# A helical minibinder against a helix-turn-helix transcriptional regulator

The starting design was an 83-residue minibinder that laid two helices against its target, a helix-turn-helix transcriptional regulator.

Target sequence: MDAAVRAIALDRRRDILSLVATQELSAGAIAAHFDVTRPAISQHLSVLKDAGLVAERREGTRRLYSARPQGLAQLRAFLETFWDARLRRLQRAAEASERSTRHAIRRNRCRRPRDQDQRKT

Starting binder: ESNEERLEKMRRLKREVIRLFIRYIRRRRKRGGGGPDEEELVLLIFLFILEIMEIMLSLEKIMARVERRREREERERRRRRRR

Helix 2 supplied a largely nonpolar face, running from binder I49, beside target W83 and R86, to binder V66, beside target A21 and P69. Helix 1 reached from binder R6, next to target R76, to binder R27, which formed a salt bridge with target E98.

All structures and binding outcomes described here were computed, and none was measured. Each mutant was made from the best binder so far, called the parent, and every substitution refers to the binder.

## Helix 2 and the margins of the interface

The first mutant carried R82N, near the binder's C terminus, where the arginine had no lasting contact with the target. With this substitution, the predicted association seemed to hold. The asparagine found no partner either, as suited a position outside the interface. Binder R27 lost its packing against target E98 and T101 at no evident cost, and the parent was retained.

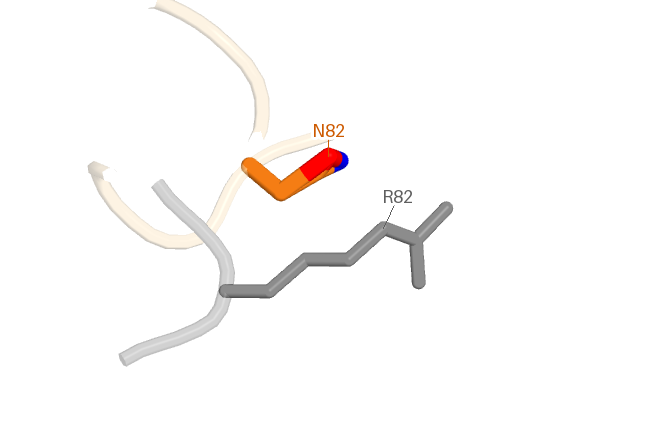
R82N, with the old binder laid onto the new pose and no target residue near enough to draw; close-ups show the old side chain in gray, the new in orange and target residues in blue. Each close-up shows one of several predicted models, with close polar atoms joined by dashes; the text counts only contacts that most of the models share.

V66N replaced the helix 2 valine that rested on target A21 and P69. Compared with the parent, this mutant showed a large loss of predicted affinity and could not be placed reliably on the target. Asparagine is close to valine in size, so the likely difficulty was polarity: alanine and proline side chains offer an amide no hydrogen bonds in exchange for the water it sheds.

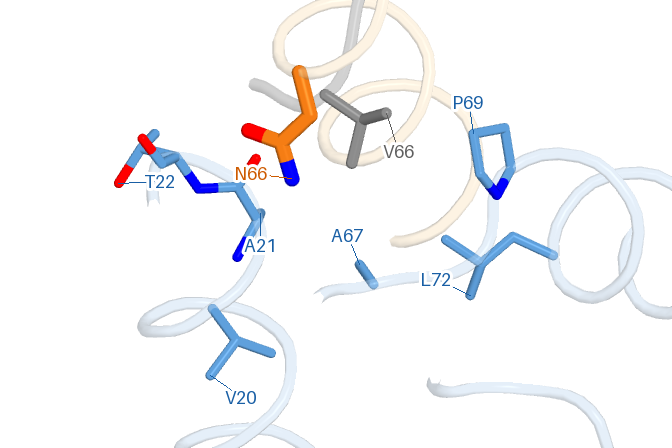
V66N laid onto the parent's pose, with target A21, T22, P69 and L72.

I45M altered a helix 2 isoleucine that had no consistent partner on the target. Its effect on modelled binding was neutral, and it was not kept. Methionine, despite its longer reach, made no lasting contact either.

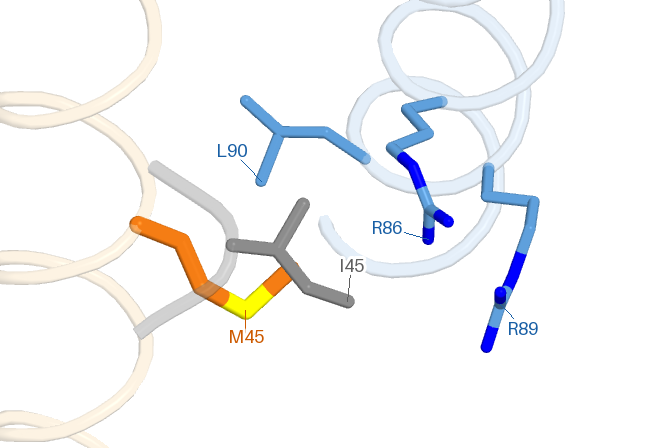
I45M with target R86, R89 and L90.

R23K exchanged a helix 1 arginine that only grazed target E98. After this substitution, the complex was predicted to stay as stable as before, and the parent stood. The lysine kept the charge but did not settle on the target, and binder R27 ceased to pack against target T101. Both contacts apparently mattered little.

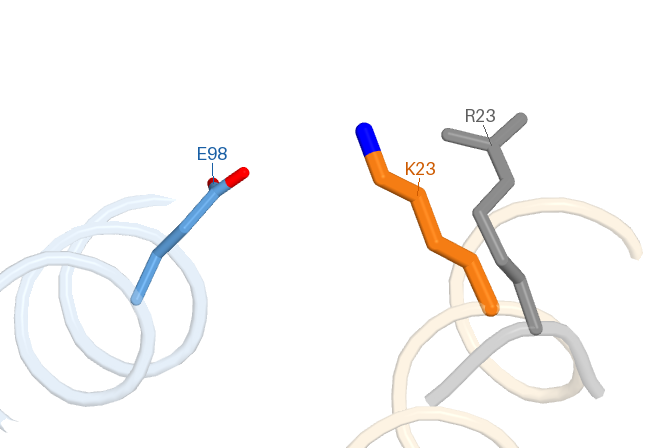
R23K with target E98.

M63E put a carboxylate in place of the methionine that lay across target L72, A73 and R76. With it, the computed association seemed to deteriorate, and no dependable pose emerged. Glutamate might in principle have paired with the target arginine, but any such attraction probably failed to repay the loss of nonpolar packing and the burial of a charge.

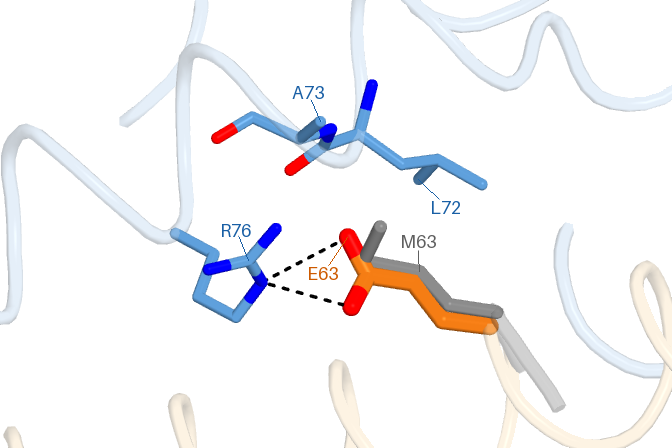
M63E with target L72, A73 and R76.

The next mutant combined F48G, I55L and V66N. The phenylalanine had brushed target R86, the isoleucine had met target I8, and the valine had covered target A21 and P69. Relative to the parent, predicted affinity fell steeply, and the binding mode was uncertain. V66N had done as much alone, so the other two substitutions could not be judged.

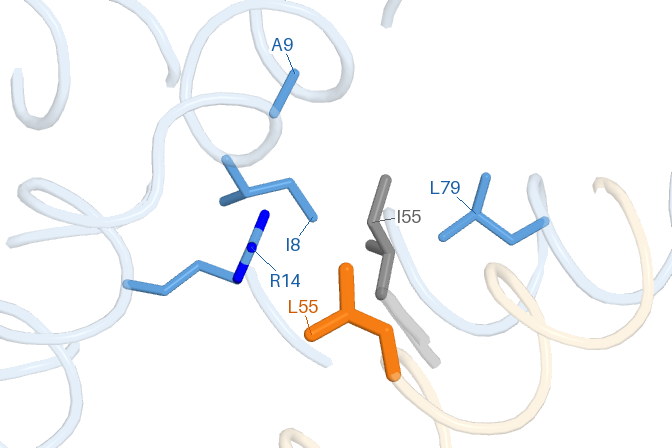
I55L laid onto the parent's pose, with target I8, A9, R14 and L79.

## From target W83 to E98

I49L changed the branching of a side chain packed against target W83 and R86. Its effect on predicted binding was favorable, and this mutant became the parent. Leucine kept both partners and also reached target L90. Moving the branch one carbon outward probably improved the fit, and leucine's greater preference for helices may have helped.

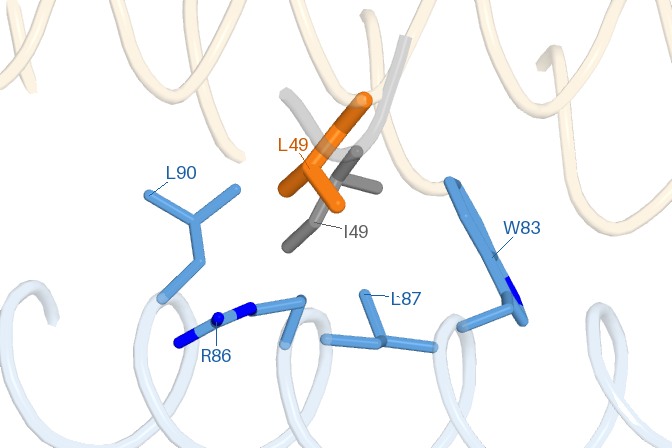
I49L with target W83, R86, L87 and L90.

R23S removed an arginine that, in the new parent, formed a salt bridge with target E98. The modelled complex remained about as strong as before, and the substitution was not adopted. Serine made no persistent contact, while binder L20 gained packing against target L90 and Q91, and binder R27 against target S97. Either these contacts compensated or the bridge was worth little, as is common for ion pairs exposed to water.

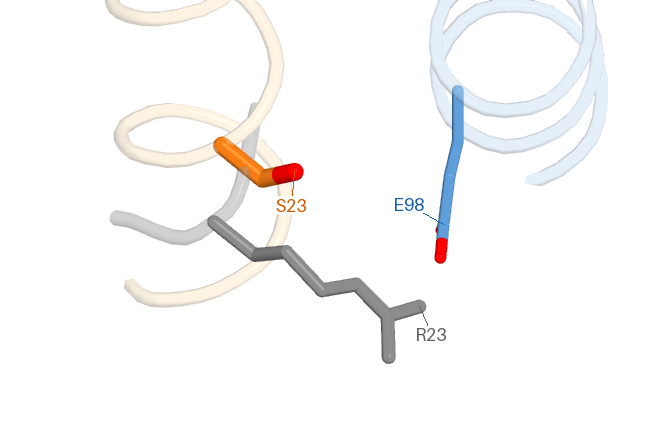
R23S with target E98.

## Around target P69 and R76

M63D placed a short acidic side chain where methionine had covered target L72, A73 and R76. With this substitution, the predicted association seemed to deteriorate severely. The binder adopted a different pose, in which the aspartate had no stable partner. Aspartate shares glutamate's charge but has less nonpolar surface and suits helices poorly, which may explain the size of the loss.

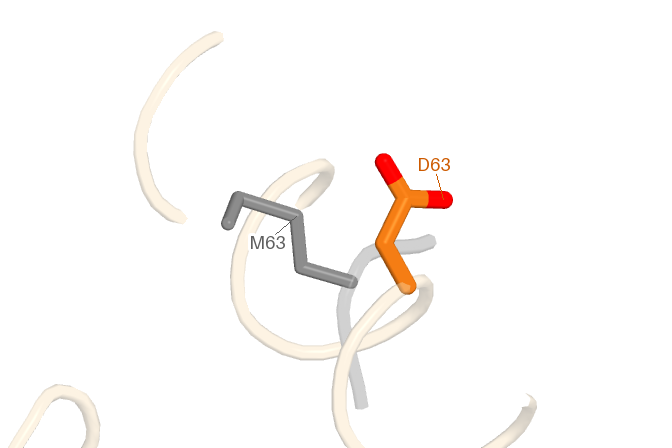
M63D, with the old binder laid onto the new pose and no target residue near enough to draw.

L49I, M63W and V66M came together. In the parent, the leucine touched target W83, R86 and L90, the methionine target L72, A73 and R76, and the valine target A21 and P69. Against that parent, the mutant showed a large loss of computed affinity and had no trustworthy pose. Restoring isoleucine undid an earlier gain, and the two larger side chains, a helical turn apart, may have crowded the interface. Their separate shares were unknown, but keeping all three positions nonpolar was evidently not enough.

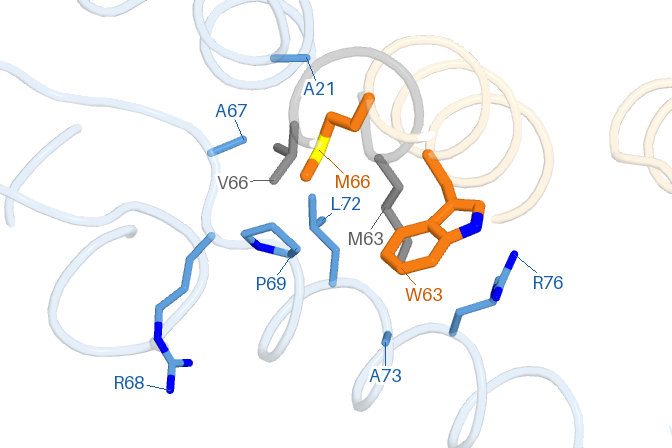
V66M and M63W with target A21, P69, L72, A73 and R76.

Another mutant joined R6F, R23H and V66A. Binder R6 had lain against the like-charged target R76 while pairing with target E80, binder R23 had paired with target E98, and the valine had sat on target A21 and P69. The effect on predicted binding was strongly detrimental, leaving the pose unresolved. Since binder position 23 had tolerated other changes, the smaller side chain at 66 or the lost arginine at 6 seemed the likelier cause.

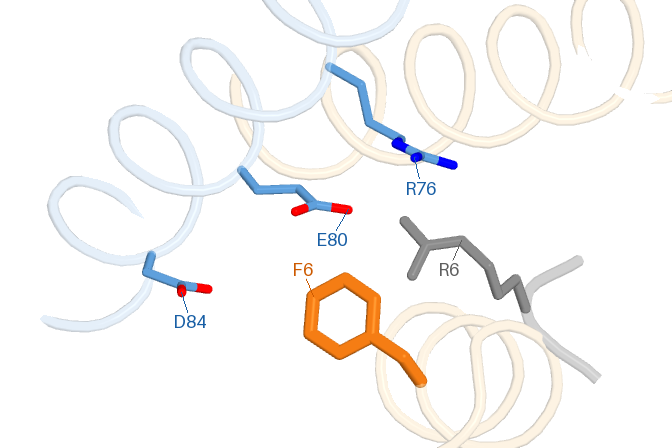
R6F laid onto the parent's pose, with target R76, E80 and D84.

## Around target S18 and the T22 loop

R6L, R31K and R69A replaced three arginines. The first had contacted target R76 and E80, the second had skimmed target S97, S100 and T101, and the third had leaned on target T22 and Q23. Owing to these substitutions, the complex was predicted to weaken greatly, and no convincing arrangement was found. Lost contacts at binder positions 6 and 69 could have contributed, but no single cause was isolated.

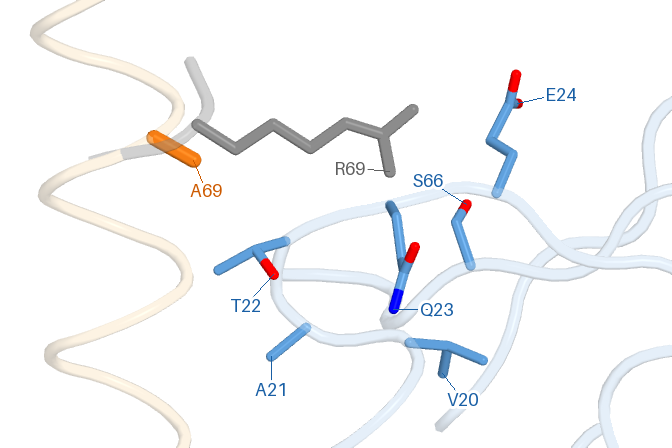
R69A with target A21, T22, Q23 and E24.

R65L replaced an arginine that hydrogen-bonded to target S18, including its backbone, and packed against target S18 and T22. With leucine there, the modelled association seemed to hold, and the parent was kept. The new side chain lay against target S18, A21 and T22, while binder L13 gained contact with target L87. Nonpolar packing plausibly made up for the hydrogen bonds.

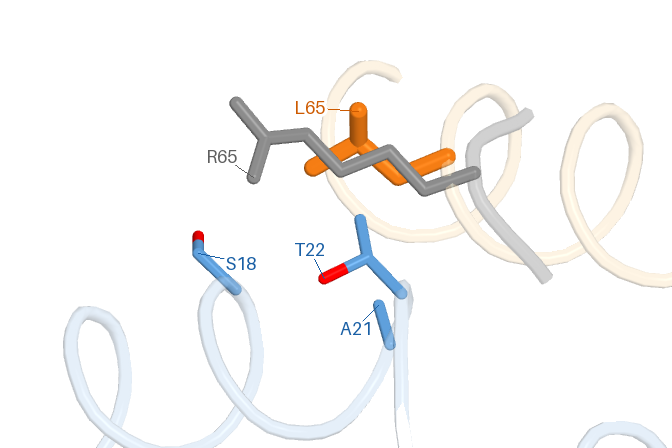
R65L with target S18, A21 and T22.

R69Y introduced an aromatic ring where arginine had met target T22 and Q23. Its effect on computed binding was neutral, and it was not carried forward. Tyrosine retained only the contact with target T22, suggesting that this loop did not require a positive charge from binder position 69.

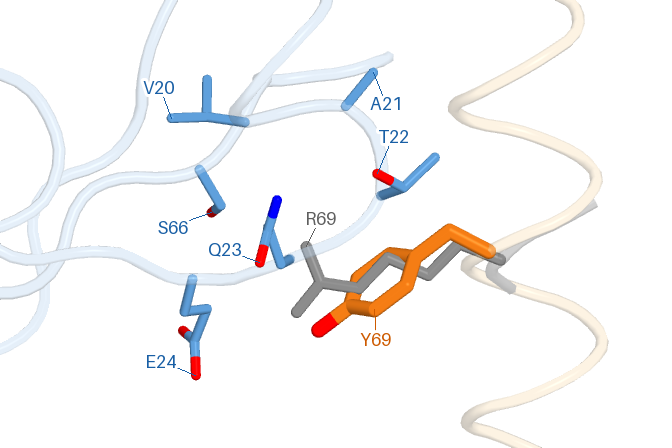
R69Y with target A21, T22, Q23 and E24.

Y24M, L49M and I62Y were made together. The original side chains had touched, respectively, target S97, the target patch of W83, R86 and L90, and target L17 and S18. Compared with the parent, the mutant lost much of its predicted affinity. The binder sat differently: its M24 had no regular partner, its M49 met target L79 and E80, and its Y62 met target T22 and Q23. Tyrosine may have been too large for the isoleucine's site, although none of the three was tested alone.

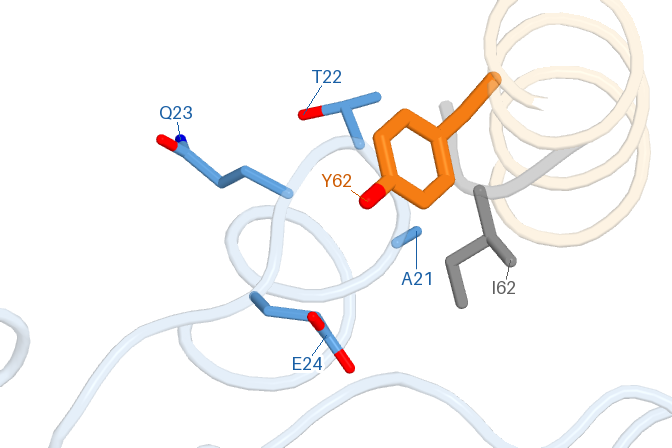
I62Y, with the old binder laid onto the new pose, beside target A21, T22, Q23 and E24.

## From target L72 to L87

M63Q substituted a neutral amide for the methionine on target L72, A73 and R76. Owing to this change, the modelled complex weakened sharply, and the binder could not be positioned with confidence. Glutamine is about as long as methionine and carries no charge. Taken with the two acidic mutants, it implied that this patch called for nonpolar character.

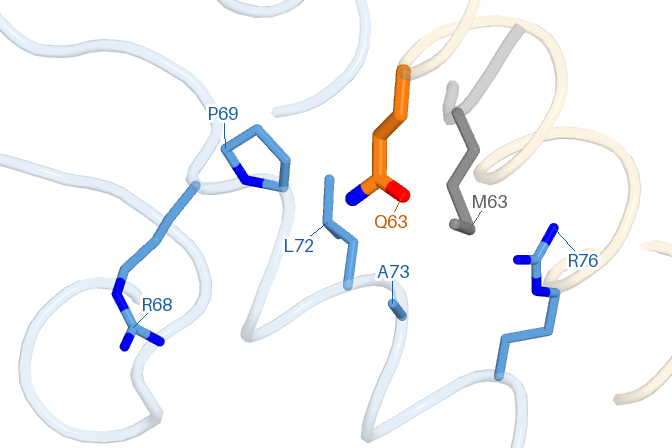
M63Q laid onto the parent's pose, with target P69, L72, A73 and R76.

L13R put a charge on helix 1 where the parent's leucine made only glancing contact with target W83. With it, the predicted association seemed to improve, and the mutant, still carrying I49L, became the parent. The arginine packed against target W83 and took over the salt bridge to target E80 from binder R6, while binder L49 gained contact with target L87. A long side chain with a charged tip probably suited the neighboring ring and carboxylate.

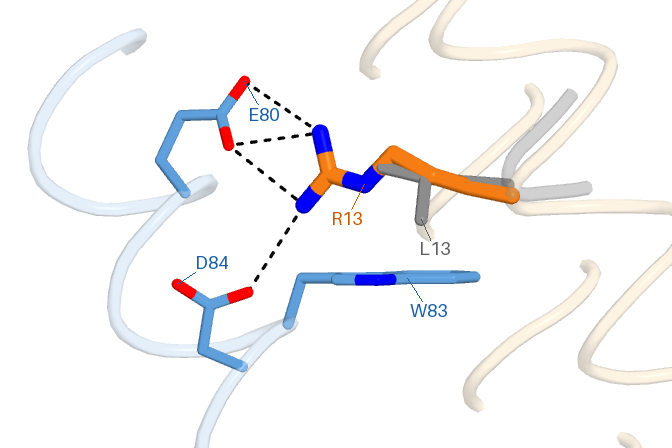
L13R with target E80, W83 and D84.

R13I, V17P and R69W were then combined. Binder R13 had engaged target E80 and W83, binder V17 had also touched target W83, and binder R69 had rested on target T22 and Q23. In comparison with the parent, this mutant showed a gain in predicted affinity, and all three substitutions were kept.

The isoleucine packed against target W83, the proline against target W83 and L87, and the tryptophan against target T22. Binder K9 now supplied the salt bridge to target E80, despite lying near target R76, which may have made the arginine dispensable. Binder Y24 gained contact with target A93, and binder R65 lost its packing on target S18 but kept its hydrogen bonds. Proline usually disrupts a helix, and its added contact may have offset that cost, but the gain could not be assigned to any one substitution.

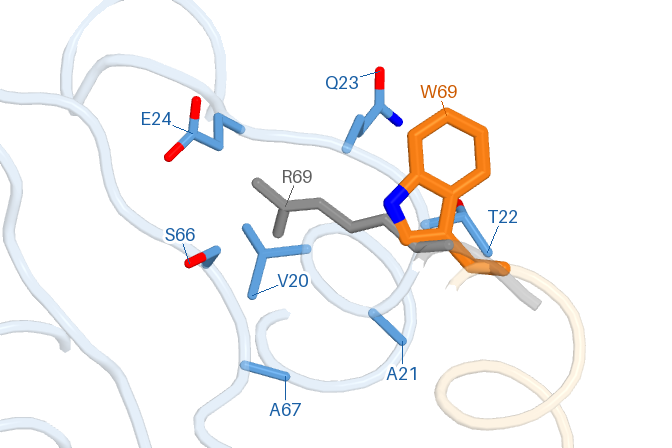
R69W with target A21, T22, Q23 and E24.

## The interface as a whole

That last mutant was the best design overall. It differed from the start by L13I, V17P, I49L and R69W, had a confidently modelled interface, and was predicted to bind far better.

Final binder: ESNEERLEKMRRIKREPIRLFIRYIRRRRKRGGGGPDEEELVLLIFLFLLEIMEIMLSLEKIMARVERWREREERERRRRRRR

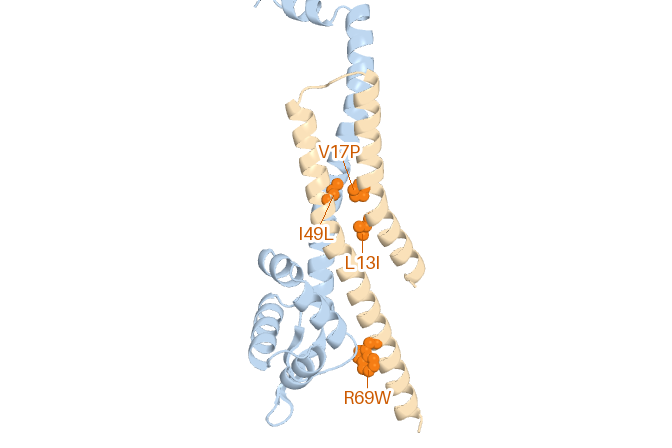
The final complex, with the target in pale blue, the binder in pale orange and the side chains that differ from the start as orange spheres.

The predictions favored a nonpolar face of well-matched size on helix 2. The clearest preferences were for binder M63 on target L72, A73 and R76, binder V66 on target A21 and P69, and leucine over isoleucine at binder position 49. Binder I52, M53, M56, L59 and I62 filled out this face, though none was tested alone.

On helix 1, the favored designs packed binder positions 13 and 17 against target W83 and offered target E80 a positive partner, either binder R13 or K9. The margins were more permissive: binder position 23 accepted lysine or serine, 45 methionine, 65 leucine and 69 tyrosine, each without predicted gain.

Above all, the predictions argued against polar or acidic side chains at binder position 63 and a polar one at 66. On the weaker evidence of combined substitutions, they also discouraged extra bulk at binder positions 62, 63 and 66, alanine at 66 or 69, and a nonpolar replacement for binder R6.